# Nanobody substitutions against a Streptomyces DUF4873 protein

The target is a DUF4873 domain-containing protein from Streptomyces, and the sequence may represent a single domain of it.

Target sequence: MTTYQGPAAALIGCDEVPVTADLALHVDRGIRSWGGSLKADPSVDWFDDGAATLRLPDGREGEFVATSGRAGSGTVEIRGSGPAPFGEK

Starting nanobody: QVQLVESGGGLVQAGGSLRLSCAASGSIANAFFMGWYRQAPGKQRELVAAIFRDGAINYADSVKGRFTISRDNAKNTVYLQMNSLKPGDTAVYYCNLKRYEGGRLRAYWGQGTQVTVSS

Computed backbone of the complex, before any changes:
């Protein structure tokens, strides 16, 4: 299991923001990473001073950073830090 | 609180080089993430280069092989060496630091430094 497409929550500052996540594990020349895109309400500012943790419905959490996105679109590309919150392990 | 101050931006001809510095007012040794973002008018803000807590380094595809991120923990400073600059690298470059405070990640941003690459 190397992908996750479905609902999640982004924990930004003191807020819990519902998102739709489209995530994958990537292996490039032996380097493992996870990332993809999140879609939320267009008012969400992914680059404000709120760092983010992603929580999936089963309660697993992963930390991420925004890599690109346009203010007001509601969509952001992300790169995970540490173990993926989805997949077998 | 941590303050980040970027420097080293400016005007340079295509093919040239610049070195950006980001001086932090506190220790960066325990940072979760240190990185450089950039944003040009009318474009998305994008991650350019980053160093993660475990030492992993990430570059945007558009800058691989041309830019090098590094840090000096003794000086609490992160650098971005930019070589073979292209007009498309023109943007405001922002330093970003994320670290845990009170069990929650907190992000800090610098004010930005302008890089302009003329053809």

The site is a set of strands with flanking loops. On the target, Val65 and Phe47 offer hydrophobic surface, beside acidic Glu63 and basic Arg79. The nanobody engages it with its framework and all three complementarity-determining regions (CDRs), numbered sequentially along the chain.

All structures and binding effects here are computed estimates that only experiments could confirm. Each design is built on and compared with the best so far, called the reference.

## Phenylalanine 32 to glutamine, arginine 53 to lysine, asparagine 58 to serine, tyrosine 100 to phenylalanine

This design is predicted to destabilize the complex greatly, and has no reliable pose. In the reference, CDR1's Phe32 lies against target Glu63 and Ser81, while CDR2's Asn58 touches target Arg79. The same glutamate forms a salt bridge with Arg53 (CDR2) and a hydrogen bond with Tyr100 (CDR3). Phenylalanine cannot make that bond, but any of the substitutions could be responsible.

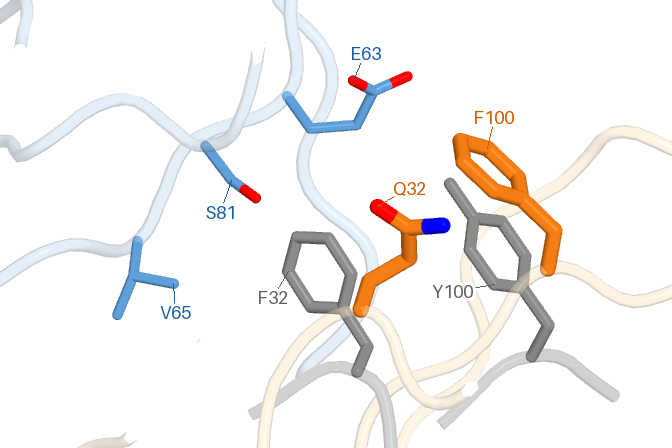
Phenylalanine 32 to glutamine and tyrosine 100 to phenylalanine, with old side chains in gray, new ones in orange and target Glu63, Val65 and Ser81 in blue. In every panel, a dashed line is a polar contact in that particular model; a bond that most other predictions lack is treated as absent in the text.

## Phenylalanine 32 to leucine, leucine 105 to alanine

The pair is predicted to destabilize the complex, leaving the pose uncertain. Both side chains shrink, which may weaken Phe32's packing against target Glu63 and Ser81, or that of CDR3's Leu105 against target Ala51.

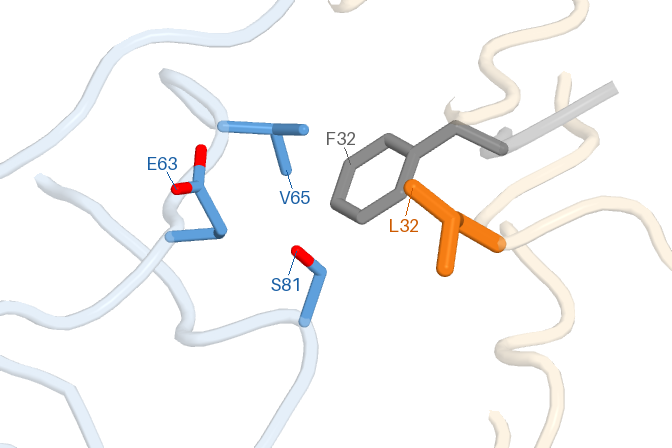
Phenylalanine 32 to leucine, near target Glu63, Val65 and Ser81.

## Phenylalanine 33 to aspartate, arginine 104 to serine

A large destabilization is predicted, with no dependable pose. In the reference, Phe33 (CDR1) covers target Val65 and Arg104 (CDR3) touches target Cys14. Burying a carboxylate against valine is plausibly costly, although the serine may contribute.

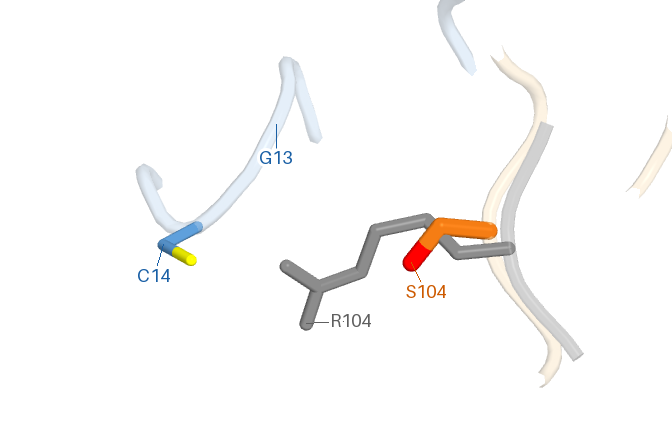
Arginine 104 to serine, overlaid on the reference pose beside target Gly13 and Cys14.

## Tyrosine 100 to arginine, alanine 107 to lysine

These CDR3 substitutions are predicted to destabilize the complex severely. They replace the hydrogen bond donor to target Glu63 and a small residue resting against target Asp49. Positive charges would seem to suit both acids, so charge alone does not explain the result, and no trustworthy pose emerges to clarify it.

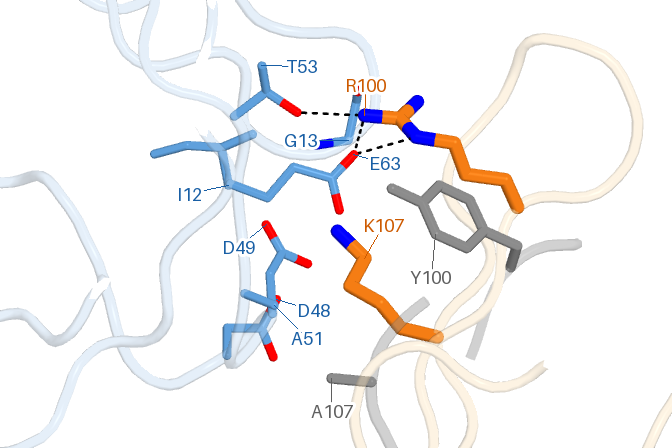
Alanine 107 to lysine and tyrosine 100 to arginine, with target Asp48, Asp49 and Glu63.

## Asparagine 30 to glycine, arginine 53 to serine, alanine 56 to valine, arginine 106 to glutamine

Predicted stability is essentially unchanged, so the reference stays. Position 53 gives up its salt bridge to target Glu63, while Val56 (CDR2) gains contact with target Arg79. Positions 30 (CDR1) and 106 (CDR3) have no steady contact before or after. The pose shifts, trading framework hydrogen bonds to target Ala66 and Thr67 for new CDR packing, which may balance out.

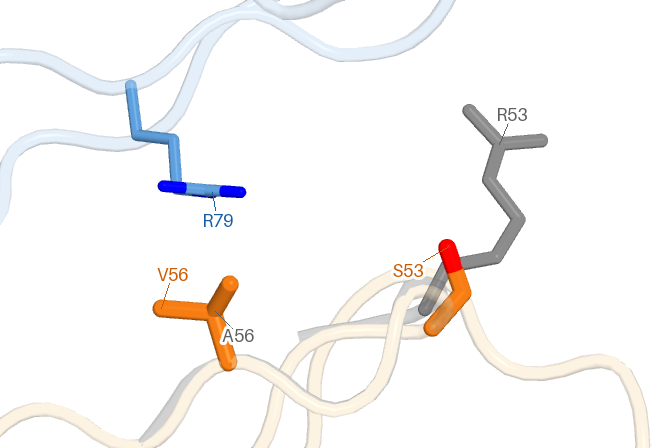
Alanine 56 to valine and arginine 53 to serine near target Arg79, with the old binder overlaid on the new pose.

## Phenylalanine 32 to threonine, phenylalanine 52 to histidine

This combination is predicted to destabilize the complex sharply, and its placement is unresolved. The reference's Phe52 (CDR2) lies over target Val65 and Ser81, and Phe32 also touches that serine. Smaller, more polar side chains probably cover this patch less well.

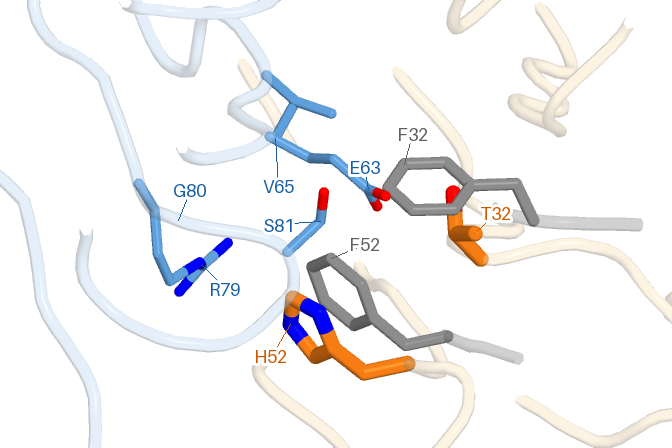
Phenylalanine 52 to histidine and phenylalanine 32 to threonine, with target Glu63, Val65, Arg79 and Ser81.

## Tyrosine 100 to arginine, leucine 105 to alanine

This pair is predicted to stabilize the complex greatly and becomes the reference. Arg100 forms a salt bridge with target Glu63 where tyrosine made a hydrogen bond. Ala105 keeps leucine's contact with target Ala51, adds Ala52 and hydrogen bonds through its backbone to target Thr53, suggesting that a small side chain lets CDR3 approach the strand.

The pose shifts. Binder Asp54 gains a salt bridge to target Arg79, and binder Lys98 a hydrogen bond to the target Gly50 backbone, while framework Tyr37 loses its contacts. Both substitutions appeared earlier in unfavorable designs, so either they need each other or their earlier partners masked a benefit.

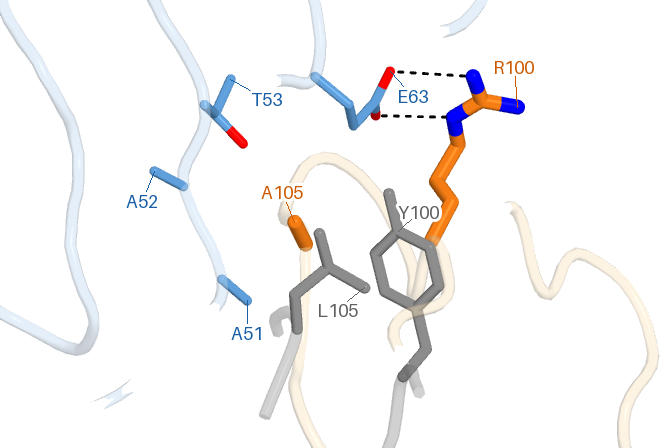
Leucine 105 to alanine and tyrosine 100 to arginine, with target Ala51, Ala52, Thr53 and Glu63.

## Phenylalanine 32 to tyrosine, arginine 104 to histidine

The design is predicted to leave stability about the same and is not kept. Tyr32 preserves the ring's contacts with target Glu63 and Ser81. His104 loses arginine's contact with target Leu11 and its hydrogen bond to the Gly13 backbone, and binder Ala105's contacts also disappear. These CDR3 interactions therefore seem dispensable here, unless tyrosine compensates.

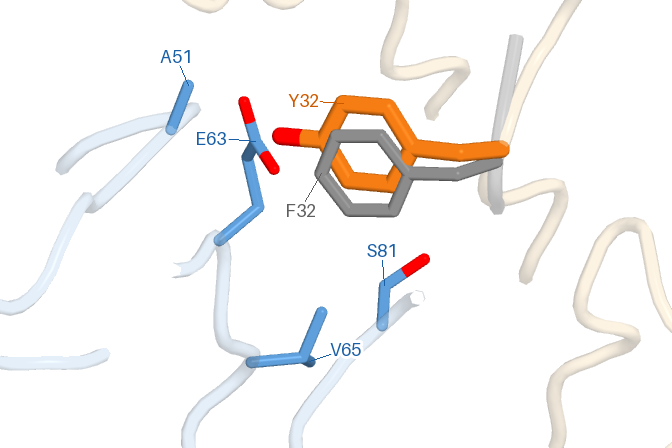
Phenylalanine 32 to tyrosine, with target Ala51, Glu63, Val65 and Ser81.

## Phenylalanine 33 to tyrosine, glycine 103 to arginine

The prediction is a strong destabilization, without a credible pose. Tyrosine adds a hydroxyl to the ring covering target Val65, and arginine adds bulk where CDR3's Gly103 only grazes target Thr53 and Glu61. Either a buried polar group or a crowded loop could be the cause.

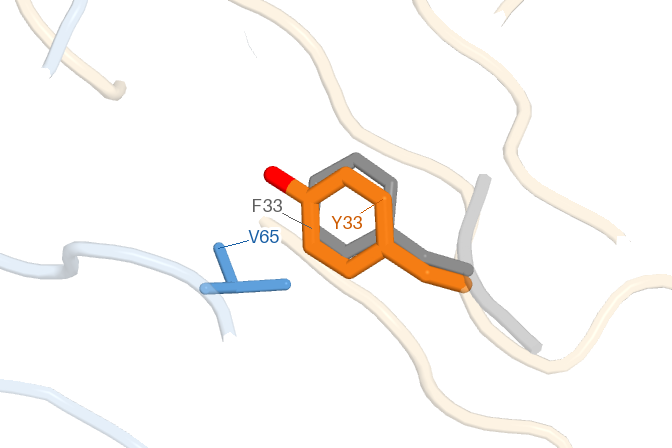
Phenylalanine 33 to tyrosine, overlaid on the reference pose beside target Val65.

## Phenylalanine 52 to tyrosine, glycine 103 to serine

Together these are predicted to destabilize the complex substantially. Tyr52 retains the contacts with target Val65 and Arg79 and adds Ser81, while Ser103 has no steady contact. Binder Ala105 releases target Ala52 and Thr53, but a similar loss was tolerated earlier, so the contacts do not explain the size of the effect.

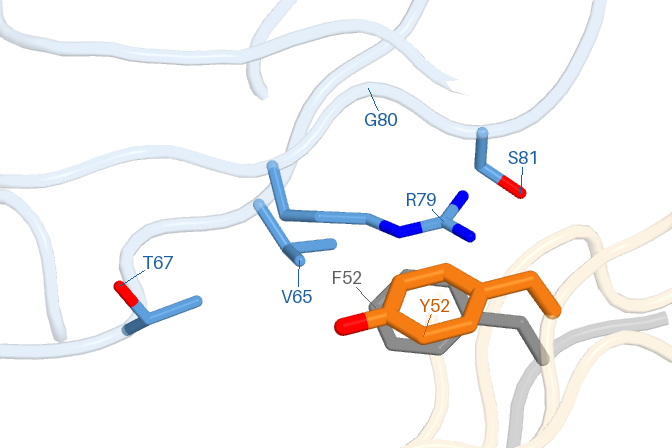
Phenylalanine 52 to tyrosine, with target Val65, Thr67, Arg79 and Ser81.

## Phenylalanine 52 to methionine, arginine 100 to leucine, alanine 105 to valine, arginine 106 to isoleucine

This design is predicted to be far less stable, and its pose is indeterminate. Leucine cannot form the salt bridge to target Glu63, methionine removes the ring over target Val65, and valine may crowd target Ala51 and Ala52. Binder Arg106 only brushes Ala51 in the reference. The individual costs cannot be separated.

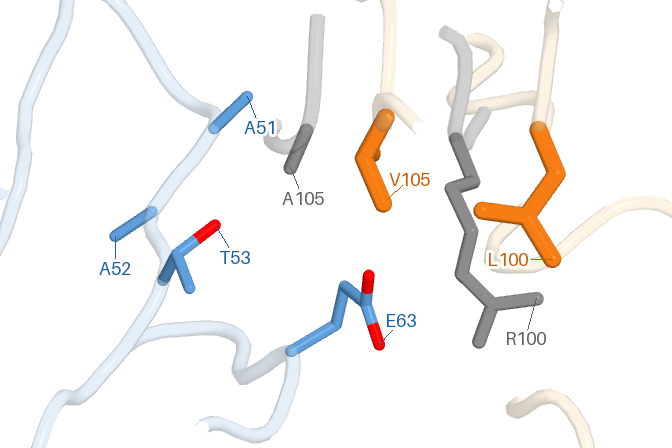
Alanine 105 to valine and arginine 100 to leucine, overlaid on the reference pose with target Ala51, Ala52, Thr53 and Glu63.

## Phenylalanine 52 to leucine, asparagine 58 to glycine, glycine 103 to tyrosine, arginine 104 to asparagine

The set is predicted to destabilize the complex heavily, and no convincing pose results. It removes the ring over target Val65, the side chain touching target Thr67 and the arginine reaching target Leu11 and Gly13. Tyrosine may also restrict CDR3, where glycine allows unusual backbone angles.

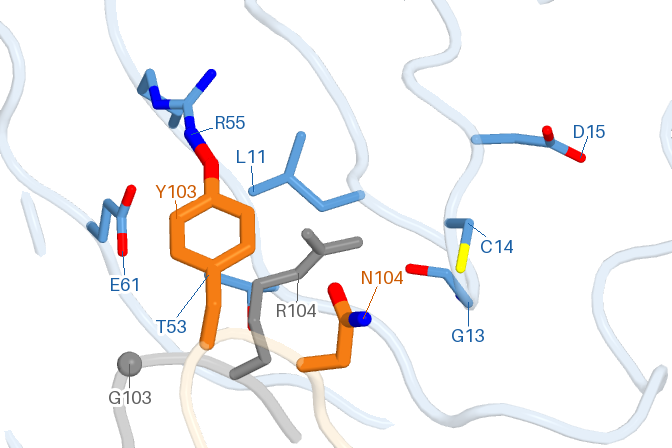
Arginine 104 to asparagine and glycine 103 to tyrosine, with target Leu11, Gly13, Thr53 and Glu61.

## Methionine 34 to leucine, arginine 100 to asparagine, glycine 102 to aspartate, alanine 105 to leucine

These substitutions are predicted to destabilize the complex. Asn100 loses the salt bridge to target Glu63 and only skims Ser81. Leu105 leaves the target's Ala51 to Thr53 stretch for Glu63 and Ser81, and binder Lys98 loses its hydrogen bond. Positions 34 (CDR1) and 102 (CDR3) remain without steady contacts, so the rearrangement around 100 and 105 is the likelier cause.

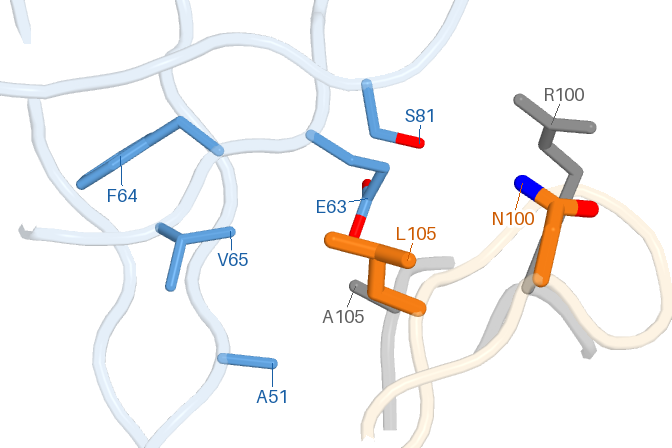
Alanine 105 to leucine and arginine 100 to asparagine near target Ala51, Glu63 and Ser81, with the old binder overlaid on the new pose.

## Lysine 98 to isoleucine, arginine 100 to alanine

A major loss of stability is predicted, and the pose is unreliable. In the reference, CDR3's Lys98 lies along target Gly50, Ala51 and Val65 and hydrogen bonds to the Gly50 backbone. The new side chains can supply neither that bond nor the salt bridge to target Glu63, a likely explanation.

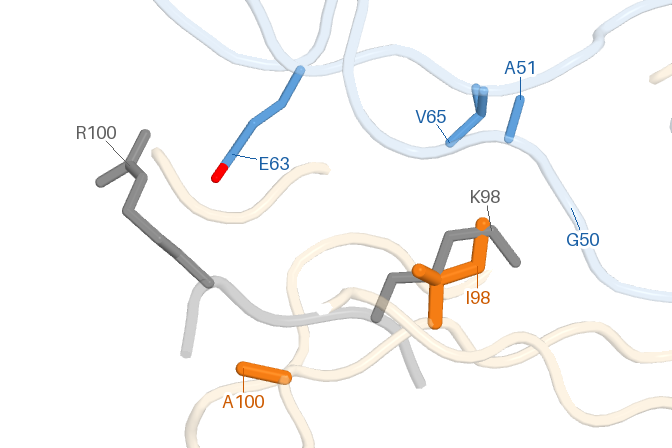
Lysine 98 to isoleucine and arginine 100 to alanine, with target Gly50, Ala51, Glu63 and Val65.

## Phenylalanine 52 to tyrosine, aspartate 54 to glutamate, lysine 98 to arginine, arginine 104 to aspartate

This design is predicted to destabilize the complex considerably. Glu54 (CDR2) keeps the salt bridge to target Arg79, and Arg98 keeps the hydrogen bond to target Gly50 but packs only against Val65. Asp104 and Ala105 lose their hold on the target, while Tyr52 again adds target Ser81. Both designs containing Tyr52 fare poorly despite the extra contact, which casts suspicion on the hydroxyl without isolating it.

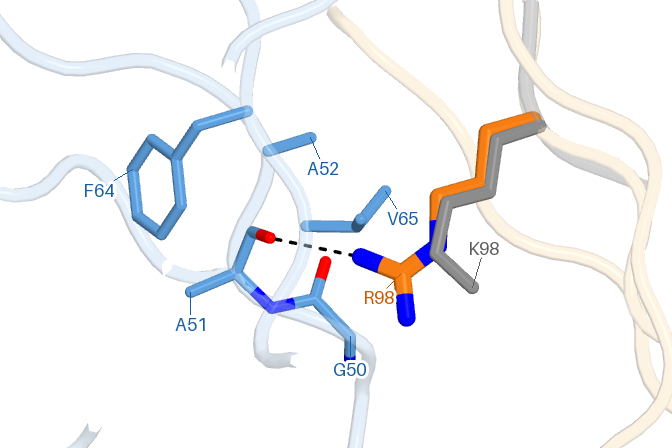
Lysine 98 to arginine, with target Gly50, Ala51 and Val65.

## Asparagine 30 to glycine, methionine 34 to valine, arginine 53 to serine, alanine 56 to glycine

This set is predicted to stabilize the complex and becomes the reference. Positions 30 and 34 still make no steady contact. Ser53 lightly touches target Ser81, replacing an arginine that has no steady partner in this pose, and Gly56 grazes target Ile31 and Arg79 as alanine did. The contacts do not explain the gain, though smaller residues might help CDR1 and CDR2 settle.

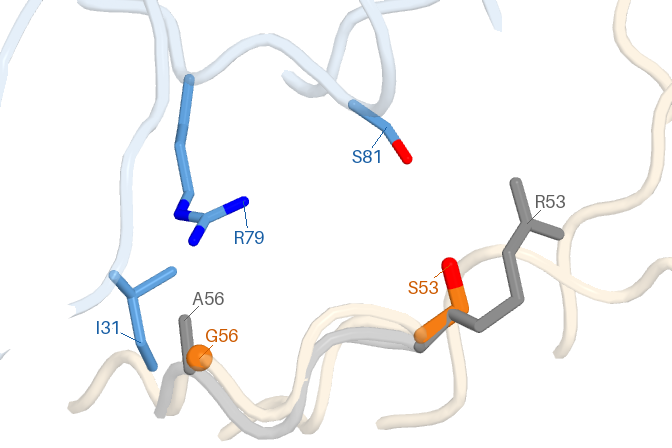
Alanine 56 to glycine and arginine 53 to serine, with target Ile31, Arg79 and Ser81.

## The resulting nanobody

The best design overall carries Gly30, Val34, Ser53, Gly56, Arg100 and Ala105. It is predicted to form a far more stable complex than the starting nanobody, with moderate confidence in the interface.

Final sequence: QVQLVESGGGLVQAGGSLRLSCAASGSIAGAFFVGWYRQAPGKQRELVAAIFSDGGINYADSVKGRFTISRDNAKNTVYLQMNSLKPGDTAVYYCNLKRREGGRARAYWGQGTQVTVSS

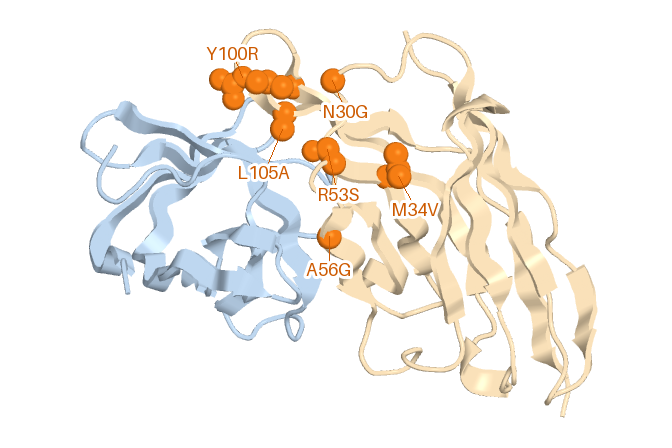
The whole final complex, with the target in pale blue, the binder in pale orange and side chains that differ from the start as orange spheres.

## What this target wants from a binder

The predictions favor hydrophobic cover over target Val65, supplied by binder Phe33 and Phe52, and an aromatic residue at binder position 32 against target Glu63 and Ser81. Around this core they favor binder Arg100 paired with target Glu63, an acid at 54 facing target Arg79, and Lys98 reaching the target Gly50 backbone. Alanine at 105 suits the target's Ala51 to Thr53 stretch when combined with Arg100. Binder Gln44, Leu47 and Asn58 add peripheral packing, and small residues at 53 and 56 fit the final pose.

The predictions argue against replacing Phe33, Phe52 or Gly103, even conservatively, against removing the charge at 100 or enlarging Ala105, and against lysine at 107. Every design changes several residues at once, so these preferences are inferred from combinations.